Researcher: The target is a DUF600 domain-containing protein from Pseudoalteromonas, and the binder is a nanobody.

Target sequence: MNMYTTIDAIPQQLGQYLYQYIDQAWFEAELILEQTETTYDCWAYYFPMEAPLEQIDISVSDDIAALFKLLYDHGINSQPEQWQRVIFNIKPSGQFSINFEKDNDDDVDA

Starting nanobody: EVQLVESGGGLVQPGGSLRLSCTASGMDISSSDMGWYRQAPGNQRELAATISVIGIPSYADSVKGRFTISRDKNTVYLQMNSLKPEDTAVYYCHLESLGVFSPPKDYWGQGTQVTVSS

How does this design sit?

Modeller: It has no reliable placement on the target. All structures here are computed, so every effect on binding is a prediction rather than a measurement. Numbering runs sequentially along each chain, without an antibody scheme.

Researcher: The first round makes the nanobody swaps S30A/I56L/F101L/S102R. What happens?

Modeller: Predicted binding is reduced, so the start remains the incumbent, the design each round builds on. All three binding loops change, with CDR3 losing a ring and gaining a positive charge, but neither design has trustworthy contacts to explain the result.

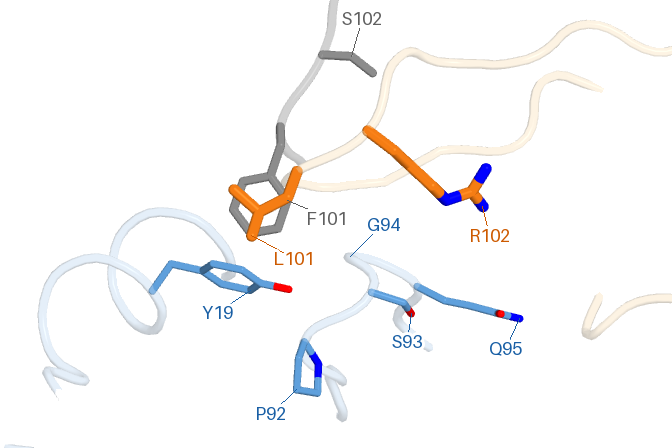
F101L/S102R with target Tyr19, Pro92 and Gly94, showing old side chains in gray, new ones in orange and target residues in blue. Throughout, dashed lines are the polar contacts of just the one model drawn; some don't hold up in repeat predictions, and the text doesn't count them.

Researcher: What about D28H/S31H/L98F/V100L?

Modeller: Computed binding goes down. Histidines in CDR1 and larger hydrophobic groups in CDR3 leave the placement uncertain.

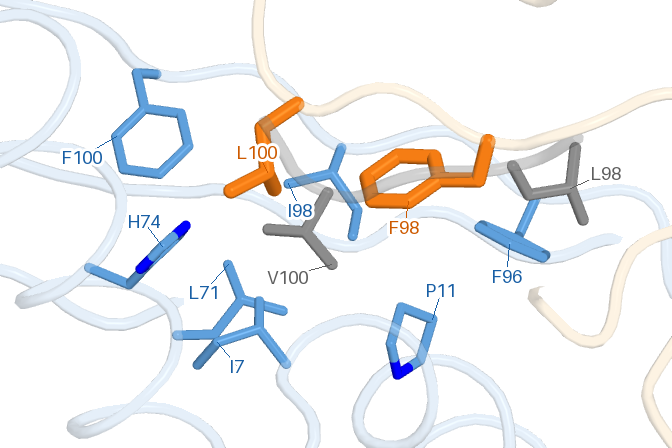
V100L/L98F with target Ile7, Leu71 and Phe96, the old binder overlaid on the new pose.

Researcher: And S31D/G55R/G99D/S102N?

Modeller: This reduces predicted binding. Each loop gains a charge and two flexible glycines go, but without a dependable pose the cause is unclear.

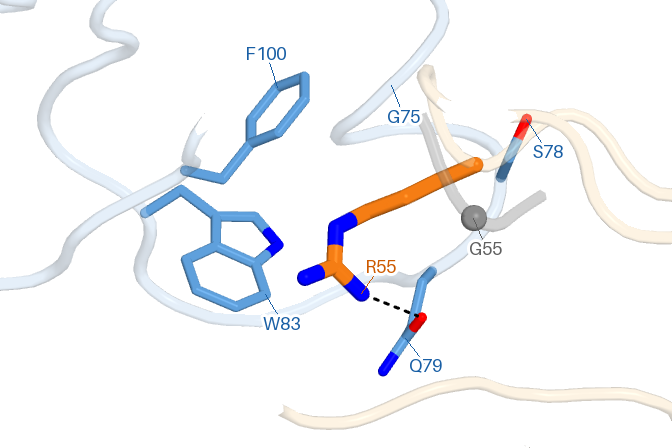
G55R with target Gly75, Ser78 and Trp83.

Researcher: How does I54V/F101Y fare?

Modeller: Computed binding goes down. These conservative swaps shorten a CDR2 side chain and add a hydroxyl in CDR3, and no clear interface emerges.

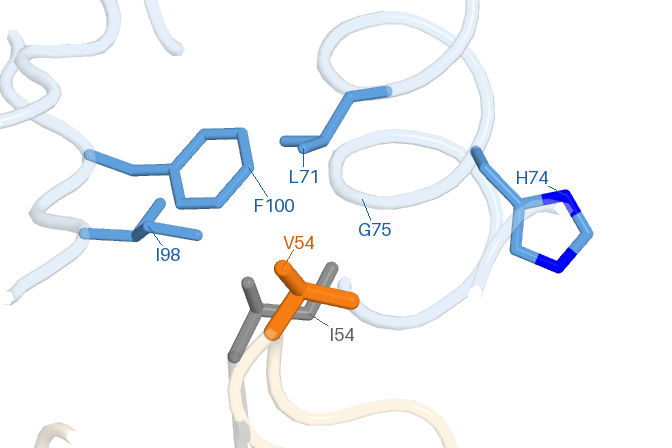
I54V with target Leu71, His74 and Ile98.

Researcher: What does D28Y/S31Y/I56S/F101V do?

Modeller: Predicted binding is reduced. CDR1 gains aromatic bulk while the other loops lose hydrophobic surface, and the pose stays unresolved.

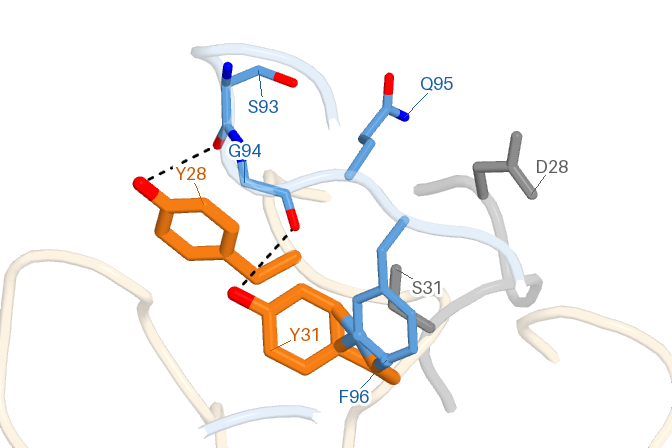
S31Y/D28Y with target Ser93 through Phe96.

Researcher: And L98E/S102Y?

Modeller: With an acid and a tyrosine added to CDR3, computed binding goes down. There are no reliable contacts to interpret.

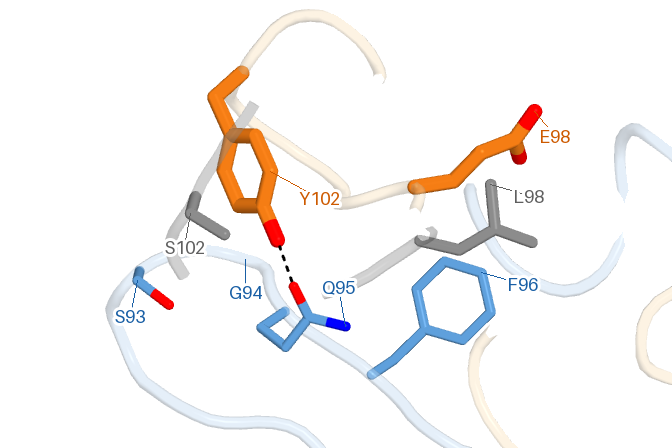
L98E/S102Y with target Ser93 through Phe96, the old binder superimposed on the new pose.

Researcher: What comes of S31A/I56L?

Modeller: Predicted binding is reduced. Removing a CDR1 hydroxyl and moving a side-chain branch in CDR2 does not settle the nanobody.

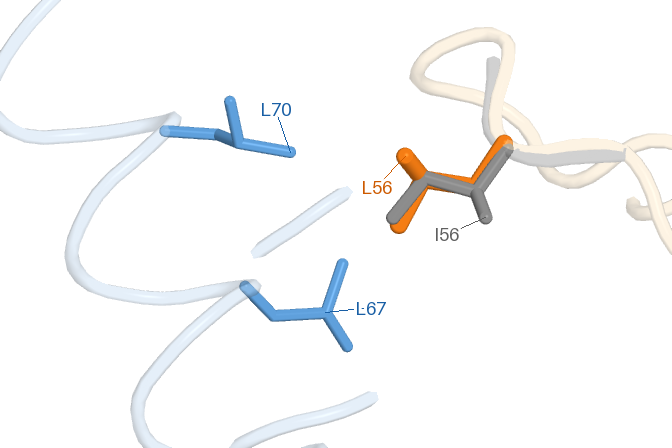
I56L with target Leu67 and Leu70, the old binder overlaid on the new pose.

Researcher: How about D28A/S31T/G55D/S102T?

Modeller: Computed binding goes down. An acid moves from CDR1 to CDR2 and two serines become threonines, with the placement still in doubt. The start remains the incumbent.

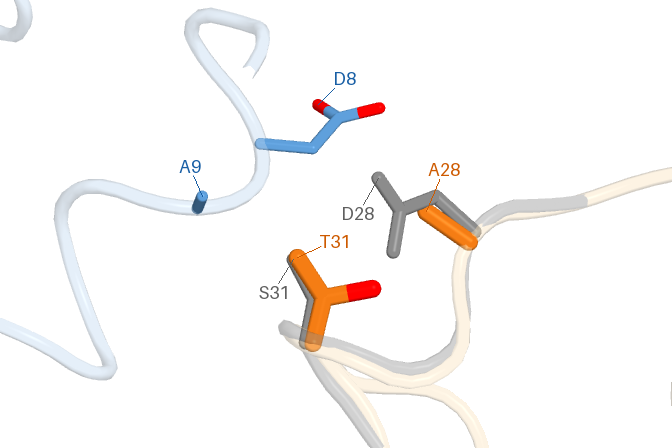
S31T/D28A with target Asp8 and Ala9, the old binder aligned to the new pose.

Researcher: And S31Q/S52I/I56L/G99N?

Modeller: Predicted binding is greatly improved, and this becomes the incumbent. A well-defined pose appears where there was none. In CDR1, Gln31 lies against target Gln95 and Phe96 and hydrogen-bonds to the Phe96 backbone. In CDR3, Asn99 rests on target Gly94 and bonds to the backbones of Ser93 and Gly94. In CDR2, Ile52 meets Tyr4, Ile7 and Asp8 on a target helix, while Leu56 reaches target Tyr4, His74 and Ser78.

The amides plausibly satisfy exposed backbone along a strand and its adjoining loop, while the hydrophobic side chains cover helical surface. No single swap can take the credit, and I56L also appears in two earlier losing sets.

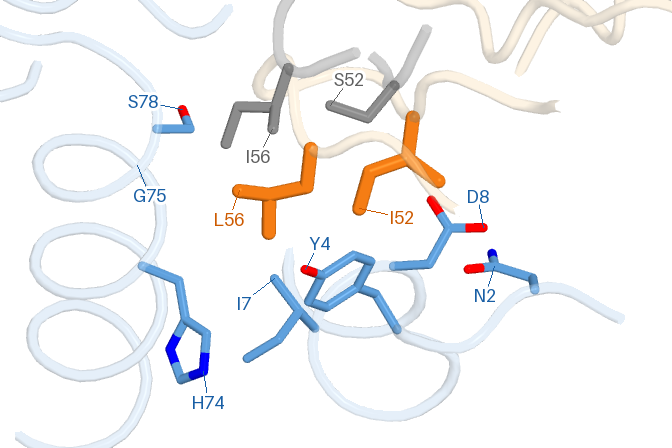
I56L/S52I with target Tyr4, Ile7, Asp8, His74 and Ser78.

Researcher: What does D33A/I52P/G55K/V100Y do to that design?

Modeller: Computed binding goes down sharply, and the pose becomes unreliable. Removing binder Asp33 should ease repulsion from target Asp8, but other swaps may outweigh that. Proline replaces Ile52 at the helix, and lysine replaces a glycine that grazes target Ser78. Tyrosine must fit where Val100 nestles among target Gln12, Gly15, Ile90, Gly94 and Phe96. These effects cannot be separated.

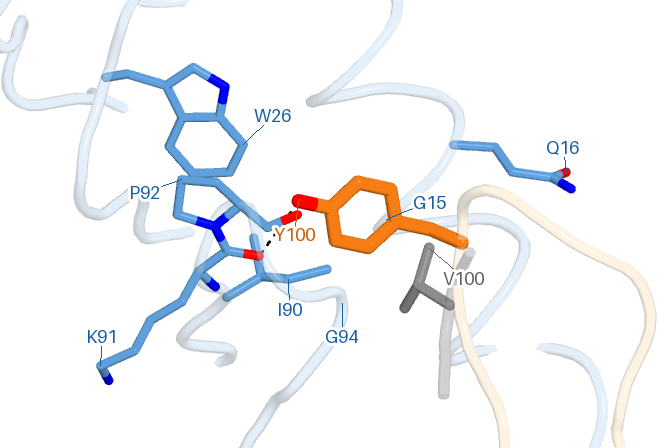
V100Y with target Gly15, Gln16, Ile90 and Gly94.

Researcher: What about S58N/Y59W/N99W/F101M?

Modeller: Predicted binding is greatly reduced, though a pose survives. Binder Trp99 touches target Gly94 and Gln95 but lacks the asparagine's bonds to backbone. Met101 keeps only Tyr19 of the target residues that Phe101 covers, giving up Ile90, Pro92 and Gly94. Binder Gln31 also shifts its bond from target Phe96 to Ile98, suggesting a disturbed fit along the strand. In CDR2, Asn58 leans on target Tyr4 and Trp59 finds no lasting partner.

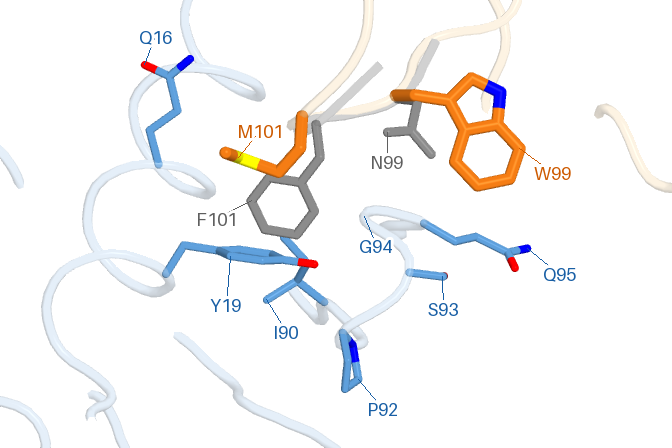
F101M/N99W with target Tyr19, Ser93, Gly94 and Gln95.

Researcher: How does V100F/F101L fare?

Modeller: Computed binding goes up, and both CDR3 swaps carry forward. Binder Phe100 keeps the valine's neighbours and adds target Tyr19 and Gln95. Its backbone still bonds to that of target Gly94, while another hydrogen bond moves from target Gln12 to Gln16. The smaller Leu101 retains target Tyr19 and Gly94 but releases Ile90 and Pro92.

Moving the ring one position may fill the space between helix and strand better, although neither swap is isolated. CDR2 adjusts too: Thr50 and the Leu56 backbone gain hydrogen bonds to target Tyr4, Ile54 reaches target Gly75, and Val53 leaves target Phe96.

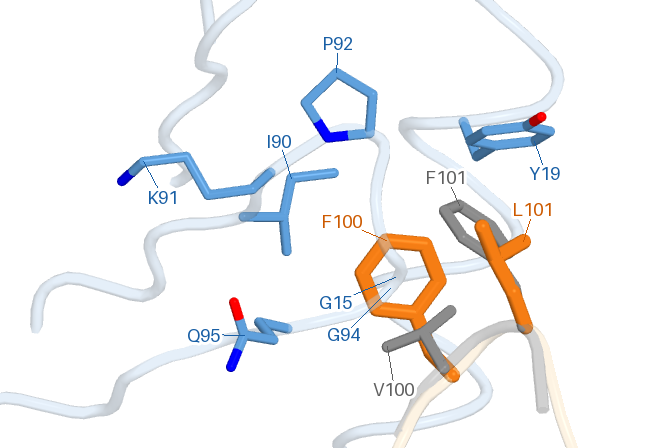
V100F/F101L with target Gly15, Tyr19, Ile90 and Gly94.

Researcher: And Q31L/I54F/S58H/L101F?

Modeller: This greatly reduces predicted binding and leaves no dependable pose. Leucine cannot make Gln31's side-chain bond to the target strand, and phenylalanine may crowd Ile54's niche among target Leu71, His74, Gly75 and Ile98. The swaps at 58 and 101, beside target Tyr4 and Tyr19 respectively, could also contribute.

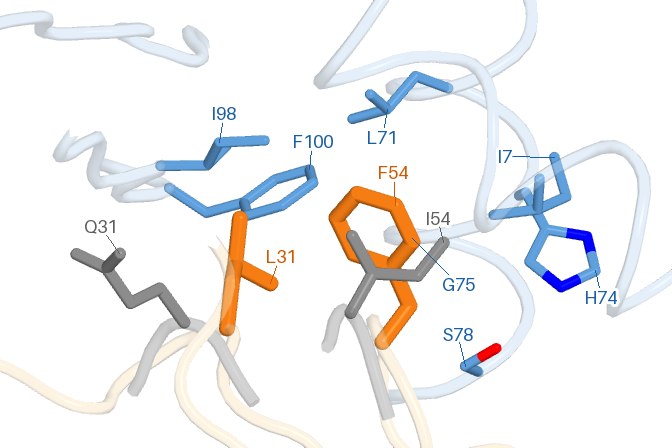
I54F/Q31L with target Leu71, His74, Gly75 and Ile98.

Researcher: What happens with Q31N/L56P?

Modeller: Computed binding goes down steeply. The shorter Asn31 still bonds to target Phe96 but loses touch with Gln95. Pro56, which has no backbone NH, loses the leucine's hydrogen bond and packing with target Tyr4. Binder Thr50 also lets go of Tyr4, and Ile52 leaves target Ile7 and Asp8, so proline may be distorting the wider CDR2 loop.

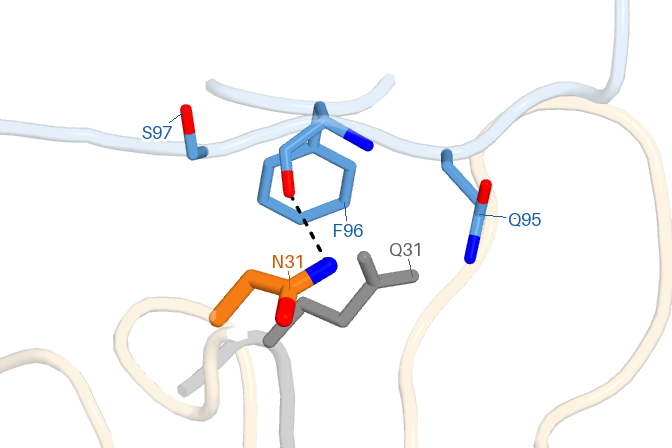
Q31N with target Gln95, Phe96 and Ser97.

Researcher: And S30I/L98H?

Modeller: Predicted binding is much reduced. Binder Ile30 brushes target Ser97, where serine has no steady partner. His98 touches target Phe96 as leucine does, and the Leu56 backbone loses its bond to target Tyr4. Polar histidine may suit the phenyl ring less well, but these modest changes do not fully explain so large a drop.

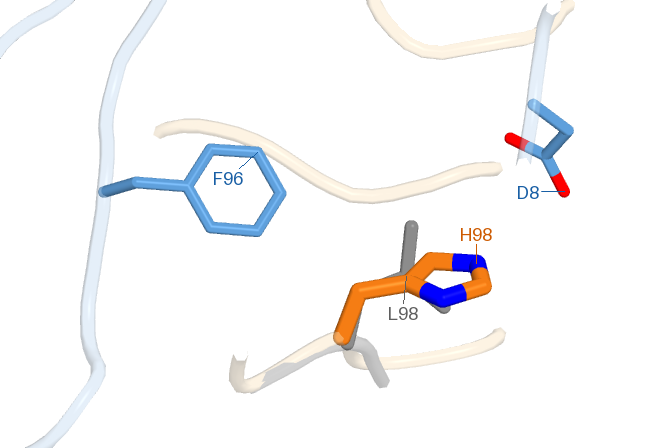
L98H with target Asp8 and Phe96.

Researcher: What does L56V/N99G/F100V/L101F give?

Modeller: Computed binding goes far down, and the placement turns uncertain. CDR3 reverts to its starting sequence, giving up the Asn99 amide, while valine shortens the side chain beside target Tyr4. Binder Val100 and Phe101 allow a clear pose in round nine, which casts suspicion on the swaps at 56 and 99.

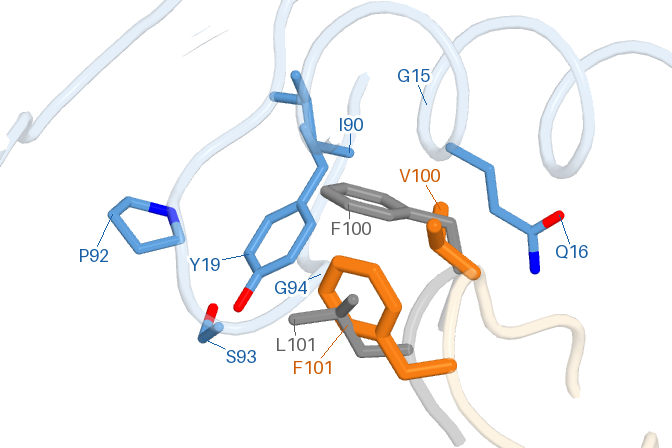
F100V/L101F with target Gly15, Tyr19, Ile90 and Gly94.

Researcher: How about G55P/L56G/N99L/L101T?

Modeller: Predicted binding is sharply reduced, with no settled pose. Leucine cannot reproduce Asn99's bonds to the target backbone, and the swaps at 56 and 101 strip hydrophobic cover from target Tyr4 and Tyr19. The proline and glycine may also reshape CDR2.

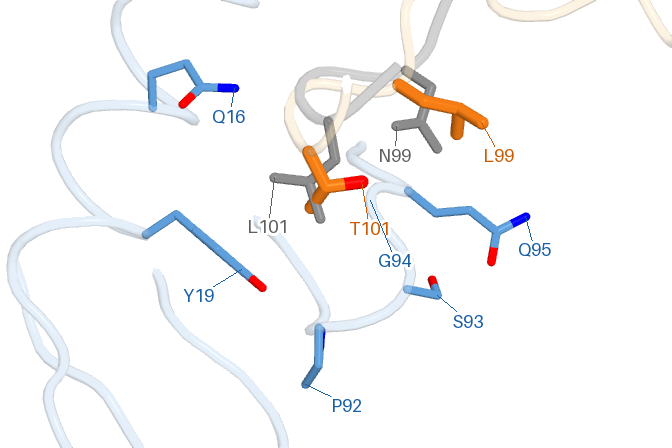
N99L/L101T with target Tyr19, Ser93 and Gly94.

Researcher: And I54T/G55S/P57N/L101Q?

Modeller: Computed binding goes down heavily, and the pose is again doubtful. Polar groups replace Ile54 near target Leu71 and Leu101 near target Tyr19, probably a poor match for those surfaces. Binder Gly55 and Pro57 only skim the target but may help shape their loop.

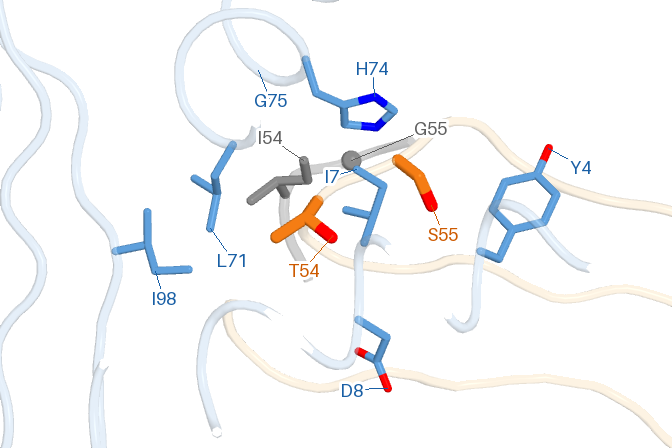
I54T/G55S with target Leu71, His74, Gly75 and Ile98.

Researcher: What comes of I52R/F100P?

Modeller: Predicted binding is greatly reduced, and no reliable placement remains. Arginine could in principle pair with target Asp8, but it replaces Ile52's compact fit against target Tyr4 and Ile7. Proline removes both the ring at binder position 100 and its backbone NH, a likely donor to the target. Either swap could be responsible.

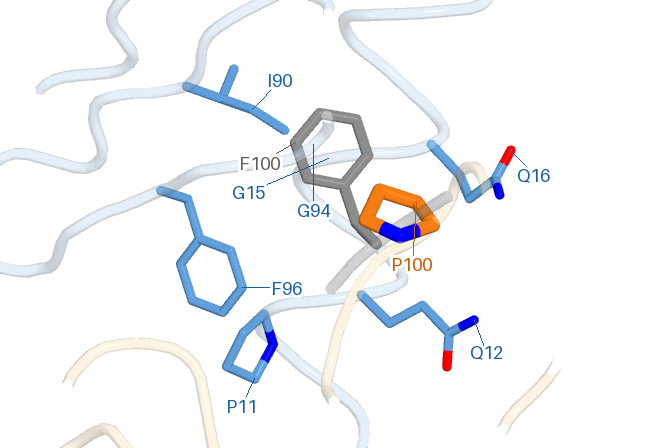
F100P with target Gln12, Gly15, Ile90, Gly94 and Phe96.

Researcher: Which design is best overall?

Modeller: The incumbent from round twelve, carrying S31Q/S52I/I56L/G99N/V100F/F101L. Its predicted binding is greatly improved over the start, and its interface is modelled with confidence.

Final nanobody: EVQLVESGGGLVQPGGSLRLSCTASGMDISQSDMGWYRQAPGNQRELAATIIVIGLPSYADSVKGRFTISRDKNTVYLQMNSLKPEDTAVYYCHLESLNFLSPPKDYWGQGTQVTVSS

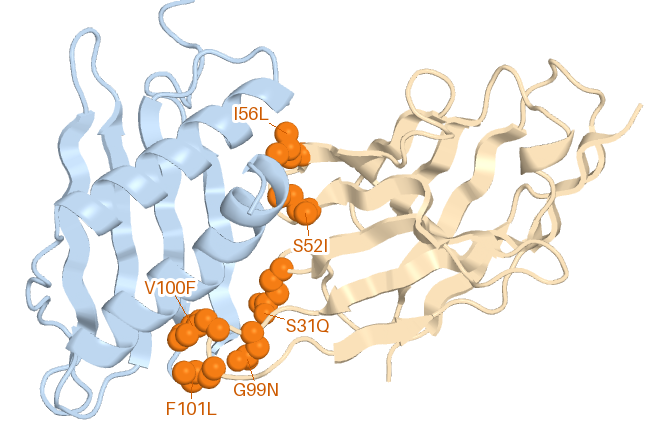
The whole final complex, with the target pale blue, the binder pale orange and side chains that differ from the start as orange spheres.

Researcher: What does this target want from a binder?

Modeller: The predictions favor hydrogen bonds to the target backbone from Ser93 to Phe96, supplied by the amides of binder Gln31 and Asn99. Beside these they favor hydrophobic CDR3 side chains: Phe100 between helix and strand, Leu101 against target Tyr19, and Leu98 against target Phe96. In CDR2 they favor aliphatic Ile52 and Leu56 around target Tyr4, supported by a hydrogen bond from Thr50, with Ile54 beside target Leu71 and His74.

They disfavor sets that put proline at binder positions 52, 56 or 100, make the hydrophobic contacts polar, or replace the amides with hydrophobic groups. Binder Asp33 and Glu96 remain near the like-charged target Asp8, but no round shows a gain from relieving that. Because swaps always come in groups, each positional preference is an inference.